User: The target is organic hydroperoxide resistance protein: MKPLYTAEVVAQGGRSGNVKSQDGNLNLQLSVPESMGGDGAAGTNPEQLFAAAYGPCFLGALESVAKKENIDLNNPRIIVKASFNEDGDEFAISAGLNVIDESVEDEVLIQLVKKTHQVCPYSKAIKGNIDVTLTANKLEVEA

The starting nanobody, numbered sequentially, is: EVQLVESGGGVVQPGGSLRLSCVASRISVRLRSMAWYRQTPGNQRDWLATIMLELEPVYADSVKGRFTVSRDNAKNTVYLQMNSLRPEDTALYYCRDLKYGYWGQGTLVTVSS

This is the structural model for those sequences.
């Protein structure tokens, strides 16, 4: 495996702290959501950051898959839901991905999204470890 | 200019089979995802199937298991094999190029006893 790019981010103060990238492009405050016992202060969280990273990665892979099929997409969007869950005595994340593009037939989008999930680096990184619900225009994609 | 010409339509009894052809000119079907649609009077064109380049073809629920798309790159042709035909399959059938959206002229299929 040969690295093409490596991002460096410093996290400080846990879930109530901050994250800062070396190049200054990421500089965010964190807070704990009320549903997890926080005070509701302004800030992001690891679940939002996971979702915010997964979405663009998935869309990039989708564009590559569509290009190989010689299919033009029209402003595809993705809604990513990342959940923090109890799993017995442990914790786990789960994800939901809904890809939206109404410029192609739903079944065509489903097939593109199915392939995309196989090749997306984030999807590959979590394969076999967490539950991922995958939909295209809100229709189920069989992973 | 791109032309798509459908053929193979006709009259067939329920339960019968037909194979439709879509011959392309000025584009290569090897390099295109191609789709089949049908239209009944007074209705919009309904999508039936798409033959993709590297991915498996996809079908509308109404035709899964009965219709099959294929291509012959040497003849620059896409096919729709229609089996177990029903009266509700009576329609004008079209092929379409998905890259630029070209349509063929259509070929009529009538399923009647």
């Amino acid at each position: 495996m040969k690295p093409l790019y490596t991002a460096e981010v410093v996290a400080q103060g846990g879930r109530s702290g901050n994250v800062k990238s070396q190049d200054g492009n990421l500089n965010l405050q964190l807070s704990v959501p009320e549903s997890m016992g926080g005070d509701g202060a302004a800030g992001t969280n690891p679940e939002q950051l996971f979702a915010a990273a997964y979405g663009p990665c998935f869309l990039g892979a989708l564009e590559s898959v569509a290009k190989k099929e010689n299919i033009d997409l029209n402003n595809p969007r993705i809604i990513v839901k990342a959940s923090f869950n109890e799993d017995g005595d442990e914790f786990a994340i789960s994800a939901g991905l809904n890809v939206i593009d109404e410029s192609v037939e739903d079944e065509v989008l489903i097939q593109l999204v199915k392939k995309t999930h196989q090749v997306c680096p984030y999807s590959k990184a979590i394969k076999g470890n967490i539950d991922v619900t995958l939909t295209a225009n809100k229709l189920e994609v069989e992973a | 200019e791109v032309q798509l010409v459908e053929s193979g339509g006709g009259v067939v009894q329920p339960g019968g089979s037909l194979r439709l052809s879509c011959v392309a000119s000025r584009i290569s079907v090897r390099l295109r995802s191609m789709a089949w649609y049908r239209q009944t009077p007074g209705n919009q064109r309904d999508w039936l199937a798409t033959i993709m380049l590297e991915l498996e073809p996809v079908y509308a629920d109404s035709v899964k298991g009965r219709f099959t798309v294929s291509r012959d790159n040497a003849k620059n042709t896409v096919y729709l094999q229609m089996n177990s035909l029903r009266p509700e399959d009576t329609a004008l059938y079209y092929c379409r190029d998905l890259k630029y959206g070209y349509w063929g002229q259509g070929t009529l299929v009538t399923v009647s006893s």

All structures and changes in binding discussed here are predictions, not measurements.

What do the binder swaps p.Ser33Ala in CDR1 and p.Thr50Ser in CDR2 do?

Advisor: This mutant ranks worse than the start. Ser33 hydrogen-bonds to the backbone of target Glu69 and touches Ile71, while Thr50 rests against target Val108. The swaps remove a hydroxyl and a methyl group respectively. Either could matter, but the mutant cannot be placed reliably on the target.

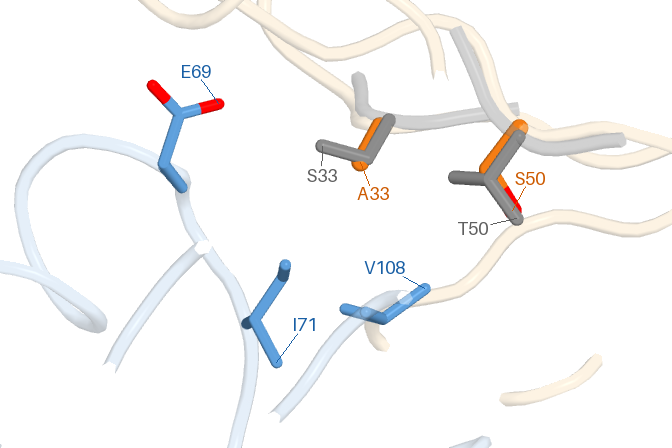
The p.Ser33Ala and p.Thr50Ser sites with target Glu69, Ile71 and Val108, showing old side chains gray, new ones orange and target residues blue. Here and below, any dashes link polar atoms that lie close in one sampled model; the discussion ignores those that don't recur across predictions.

User: What about p.Leu53Asn with p.Leu55Trp, in CDR2?

Advisor: They are expected to reduce affinity greatly, so the start stays. Both leucines contact target Glu69, and Leu55 also reaches Gln111, Leu112 and Lys115. Added polarity at 53 or bulk at 55 may disrupt this fit, though the new pose is uncertain.

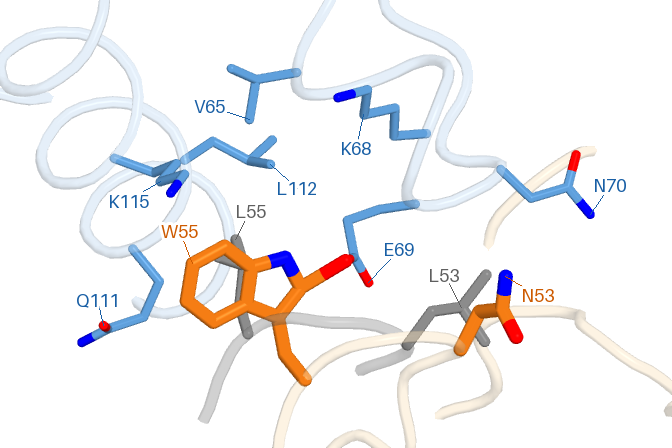
Swaps p.Leu53Asn and p.Leu55Trp with target Glu69, Gln111, Leu112 and Lys115.

User: And p.Glu54Leu in CDR2 with p.Leu98Ile in CDR3?

Advisor: The mutant ranks better and becomes the best design so far. Leu54 keeps the backbone hydrogen bond to target Glu69 and adds contact with Lys68, whose long carbon chain can suit a leucine. Neither residue at 98 touches the target steadily, which points toward position 54 without isolating it.

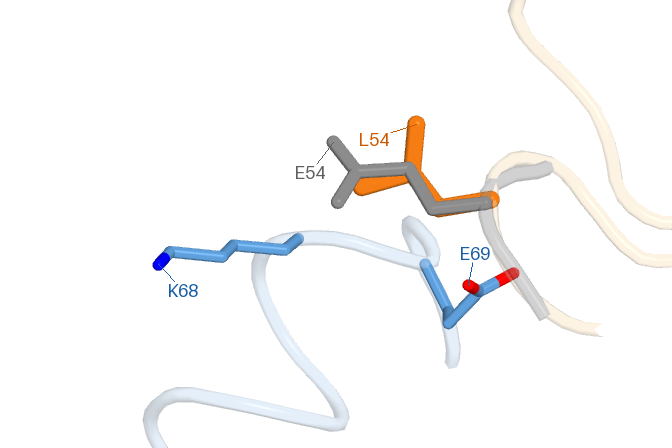
Swap p.Glu54Leu with target Lys68 and Glu69.

User: How do p.Leu31His and p.Arg32Gln fare in CDR1?

Advisor: The pair is superior by the score, and both are carried forward. His31 retains the backbone hydrogen bond to target Asn70. Arg32 only grazed that residue, whereas Gln32 hydrogen-bonds to it. Amides can both donate and accept such bonds, a plausible benefit, although His31 may contribute too.

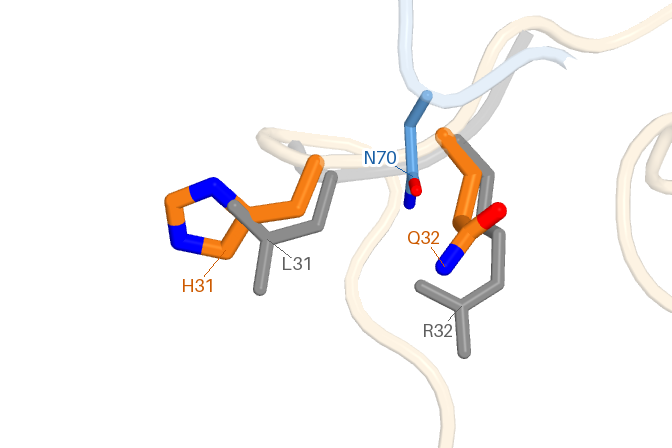
Swaps p.Leu31His and p.Arg32Gln with target Asn70.

User: What happens with p.Leu53Ile and p.Leu55Gly?

Advisor: This ranks far worse than the best design so far, and no dependable pose emerges. Glycine removes the side chain that lay against the target's helices, while isoleucine moves a branch closer to the backbone that bonds to target Glu69. Either might unsettle CDR2.

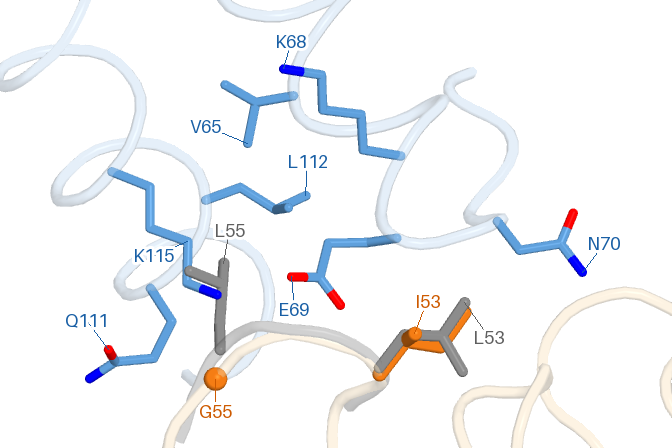
Swaps p.Leu53Ile and p.Leu55Gly with target Glu69, Gln111, Leu112 and Lys115.

User: And p.Lys99Tyr alone, in CDR3?

Advisor: A large reduction in affinity is expected. Lys99 forms a salt bridge with target Asp72 and a hydrogen bond to Asn70. Tyrosine touches both but makes neither bond, and binder Leu55 loses contact with target Leu112. A neutral ring apparently cannot replace the charged amine.

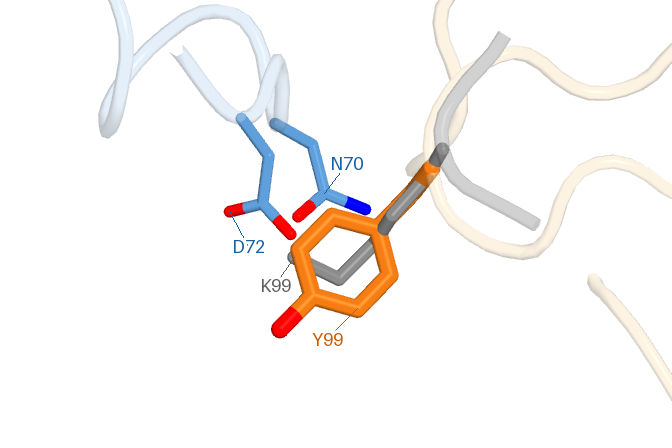
Swap p.Lys99Tyr with target Asn70 and Asp72.

User: What does p.Met52Phe do in CDR2?

Advisor: It is expected to enhance affinity, giving a new best design so far. Met52 touched target Glu69, Gln111 and Leu112; phenylalanine gives up Leu112 but reaches Ile71 and Val108. The ring probably fills this partly hydrophobic patch better. Binder Leu54 and Ile98 gain contact with target Glu69 and Ile71 respectively, while binder Leu55 and Val58 lose target Leu112 and Val108.

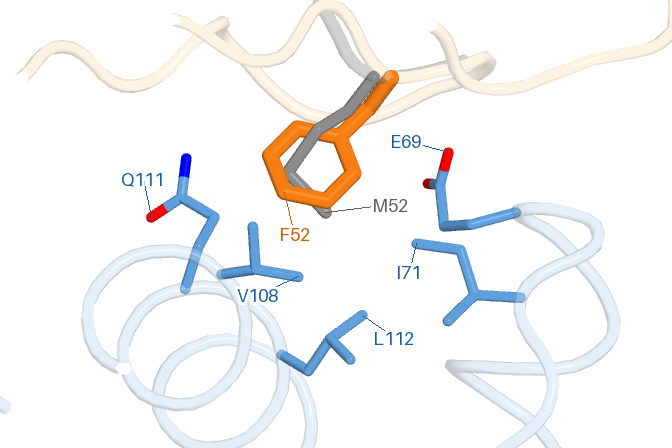
Swap p.Met52Phe with target Glu69, Ile71, Val108, Gln111 and Leu112.

User: How about p.Ser33Ala with p.Phe52Val?

Advisor: That mutant is far inferior by the score. Alanine cannot make serine's hydrogen bond to target Glu69, and valine is probably too short to span Ile71, Val108 and Gln111. With no trustworthy pose, both explanations remain tentative.

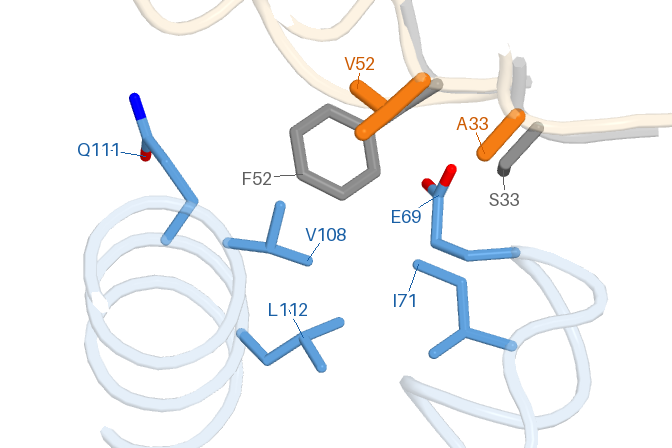
Swaps p.Ser33Ala and p.Phe52Val with target Glu69, Ile71, Val108 and Gln111.

User: And p.Ser33Ala with p.Leu55Phe?

Advisor: It ranks far worse. Ala33 still touches target Ile71 but loses the bond to Glu69, and binder Gln32 loses its bond to Asn70. Phe55 keeps leucine's contacts and adds target Leu112. At target Glu105, a salt bridge from binder Arg96 replaces packing by framework Tyr37 and Trp47. The gains apparently do not offset the losses.

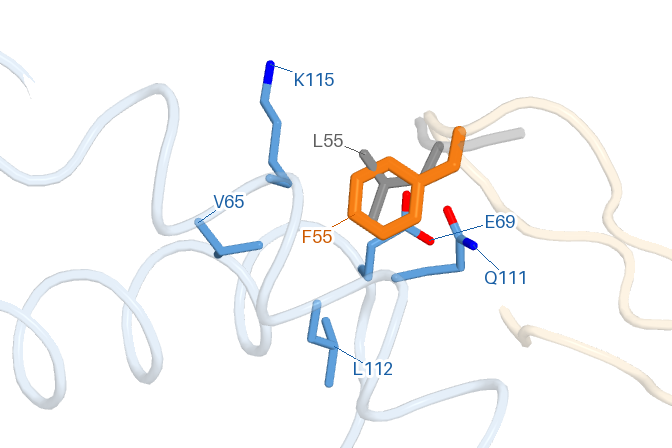
Swap p.Leu55Phe with target Glu69, Gln111, Leu112 and Lys115.

User: What of p.His31Phe and p.Phe52Tyr?

Advisor: Together they are expected to reduce affinity sharply, and the pose becomes unreliable. Tyrosine's hydroxyl may fit poorly near target Ile71 and Val108. His31 bonded to target Asn70 through its backbone, so the contacts say little about a phenylalanine there.

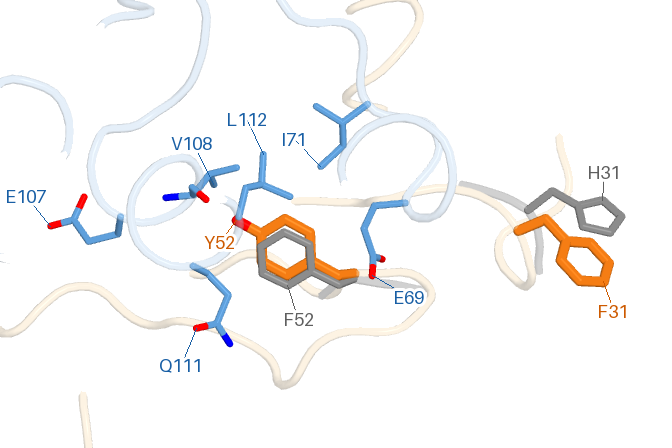
Swaps p.His31Phe and p.Phe52Tyr, laid onto the earlier design's pose, with target Glu69, Ile71 and Val108.

User: How does p.Leu53Phe with p.Leu54Gln compare?

Advisor: It is much inferior by the score. Phe53 keeps leucine's contacts with target Glu69. Gln54 retains the backbone bond but no longer lies against target Lys68 or Glu69, and binder Asp61 comes near the like-charged target Glu107. Lost packing and repulsion may both contribute.

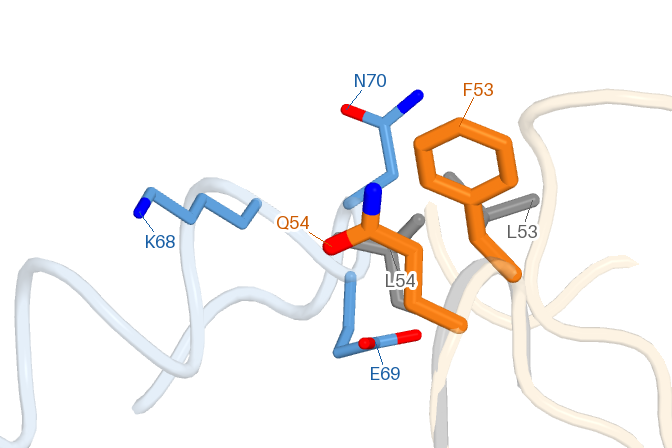
Swaps p.Leu53Phe and p.Leu54Gln with target Lys68, Glu69 and Asn70.

User: And p.Leu53Gly by itself?

Advisor: This mutant ranks far worse. The backbone bond to target Glu69 survives, but the side-chain contact goes. Binder Gln32 loses its bond to target Asn70, and binder Tyr37 and Leu54 lose packing with target Glu105 and Lys68, though Val58 regains target Val108. Leucine's shape may therefore help position the surrounding interface.

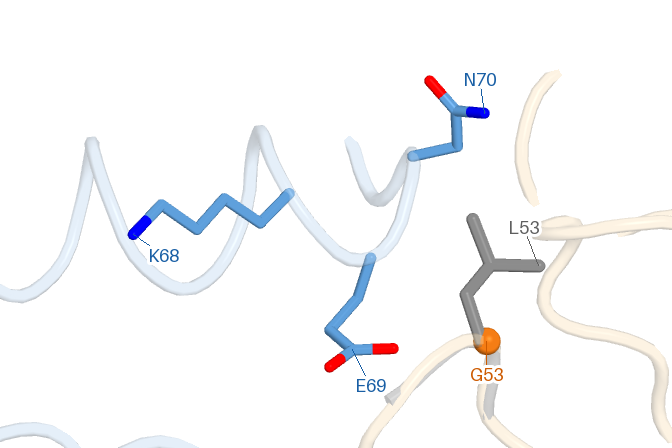
Swap p.Leu53Gly with target Lys68, Glu69 and Asn70.

User: What comes of p.His31Gln with p.Thr50Trp?

Advisor: Affinity is expected to fall steeply. Gln31 keeps the backbone bond to target Asn70, and Trp50 extends beyond target Val108 to Glu105 and Glu107. Binder Arg96 gains a salt bridge to target Glu105, but the Gln32 bond and packing by Ser33 and Tyr37 disappear. The large ring may displace the binder.

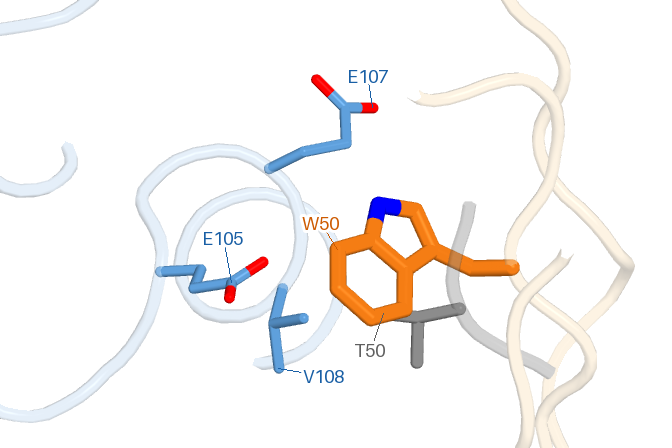
Swap p.Thr50Trp with target Glu105, Glu107 and Val108.

User: What about p.Ser33Arg and p.Leu53His?

Advisor: They rank far worse, with no credible placement on the target. Both original residues sit against target Glu69. Arginine may be too long for serine's spot by that backbone, and histidine replaces a hydrophobic side chain with a polar ring.

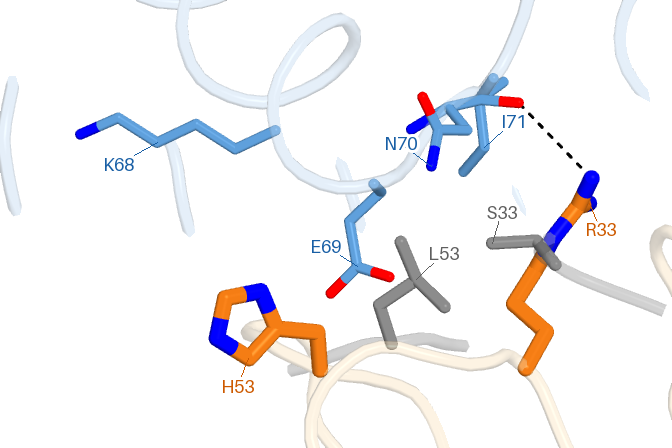
Swaps p.Ser33Arg and p.Leu53His with target Glu69, Asn70 and Ile71.

User: And p.Thr50Phe with p.Phe52Leu?

Advisor: By the score, this mutant is far inferior. Phe50 touches target Glu107 as well as Val108, but Leu52 keeps only Gln111 of phenylalanine's partners. Binder Arg96 pairs with target Glu105, while the Gln32 bond and framework packing against Glu105 are lost. A ring at 50 seems not to substitute for one at 52.

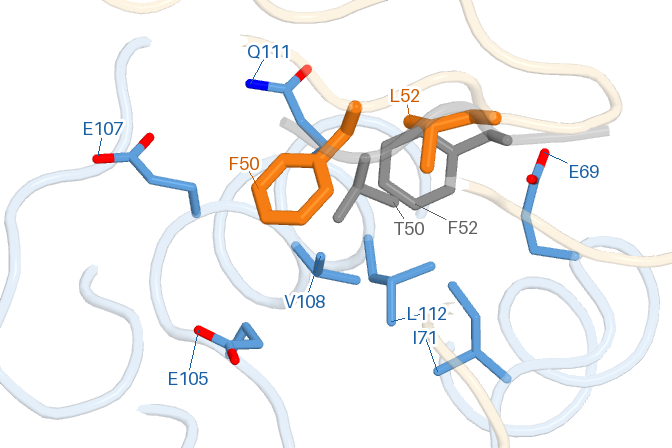
Swaps p.Thr50Phe and p.Phe52Leu with target Glu69, Ile71, Glu107, Val108 and Gln111.

User: What does p.Leu55Arg do alone?

Advisor: It is expected to reduce affinity greatly. Leu55 nestles among target Glu69, Gln111 and Lys115. Arginine might pair with the glutamate, but it is longer and brings positive charge near the lysine. The site seems to prefer leucine's shape and neutrality, though the mutant's pose is unresolved.

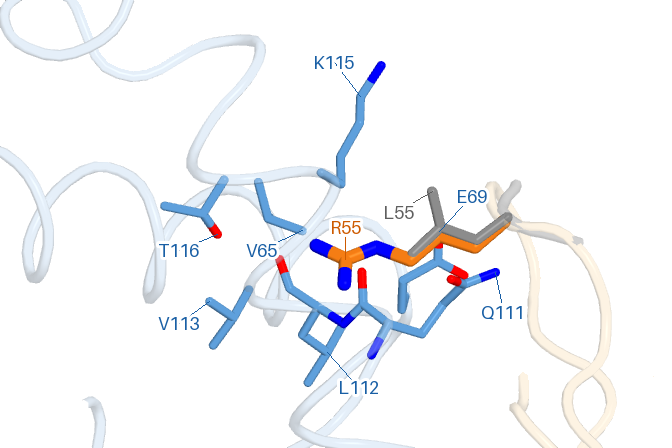
Swap p.Leu55Arg, laid onto the earlier design's pose, with target Glu69, Gln111 and Lys115.

User: And p.Leu55Ala with p.Tyr59Trp, in CDR2?

Advisor: The mutant ranks far worse. Ala55 keeps the backbone bond to target Glu69 but loses all of leucine's packing. Tyr59 only brushed target Glu107, and tryptophan makes no lasting contact. The shortened side chain at 55 is the likelier cause, though it is not isolated.

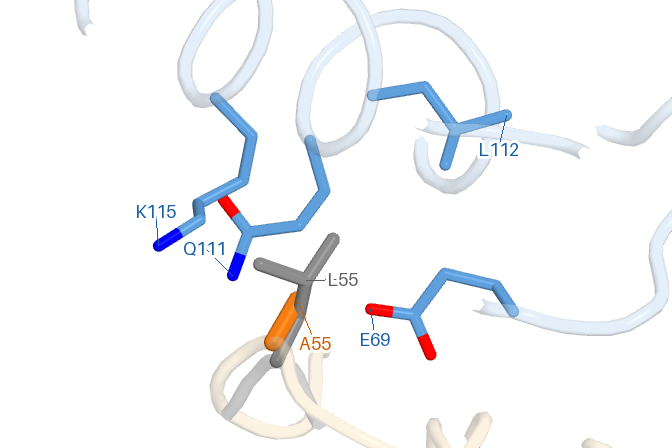
Swap p.Leu55Ala with target Glu69, Gln111, Leu112 and Lys115.

User: Which design is best overall?

Advisor: The one carrying p.Leu31His, p.Arg32Gln, p.Met52Phe, p.Glu54Leu and p.Leu98Ile. It ranks far better than the start, and its interface is predicted with confidence.

Its sequence is: EVQLVESGGGVVQPGGSLRLSCVASRISVRHQSMAWYRQTPGNQRDWLATIFLLLEPVYADSVKGRFTVSRDNAKNTVYLQMNSLRPEDTALYYCRDIKYGYWGQGTLVTVSS

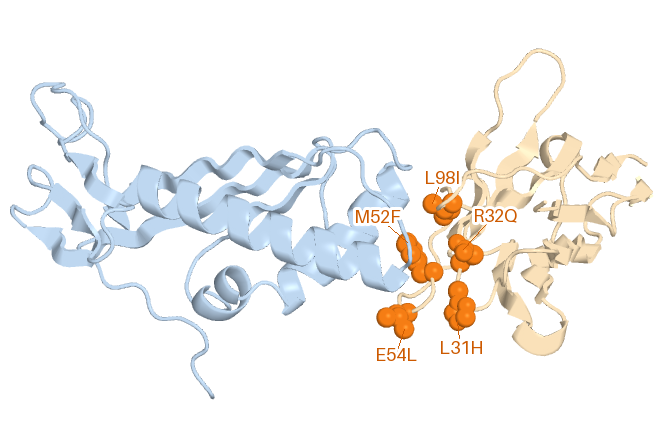
The final complex, with the target pale blue, the binder pale orange and side chains differing from the start as orange spheres.

User: What does this target want from a binder?

Advisor: The predictions favor a CDR2 whose backbone at 53 to 55 hydrogen-bonds to target Glu69, with leucines at all three positions. They favor phenylalanine at 52, spanning target Ile71, Val108 and Gln111, and lysine at 99, pairing with target Asp72. Single swaps support Phe52, Leu53, Leu55 and Lys99 most directly.

Paired swaps suggest keeping small hydroxyl-bearing residues at 33 and 50, facing target Glu69 and Val108, and a glutamine at 32 for target Asn70. Framework Tyr37 and Trp47 complete the modelled interface at target Glu105 and Glu107.

The predictions argue against glycine at 53, arginine at 55 and losing the charge at 99. Less directly, they disfavor large rings at 50, smaller side chains at 52, and either shrinking or enlarging Leu55. Extra contacts at one position are a poor guide when hydrogen bonds and packing disappear elsewhere.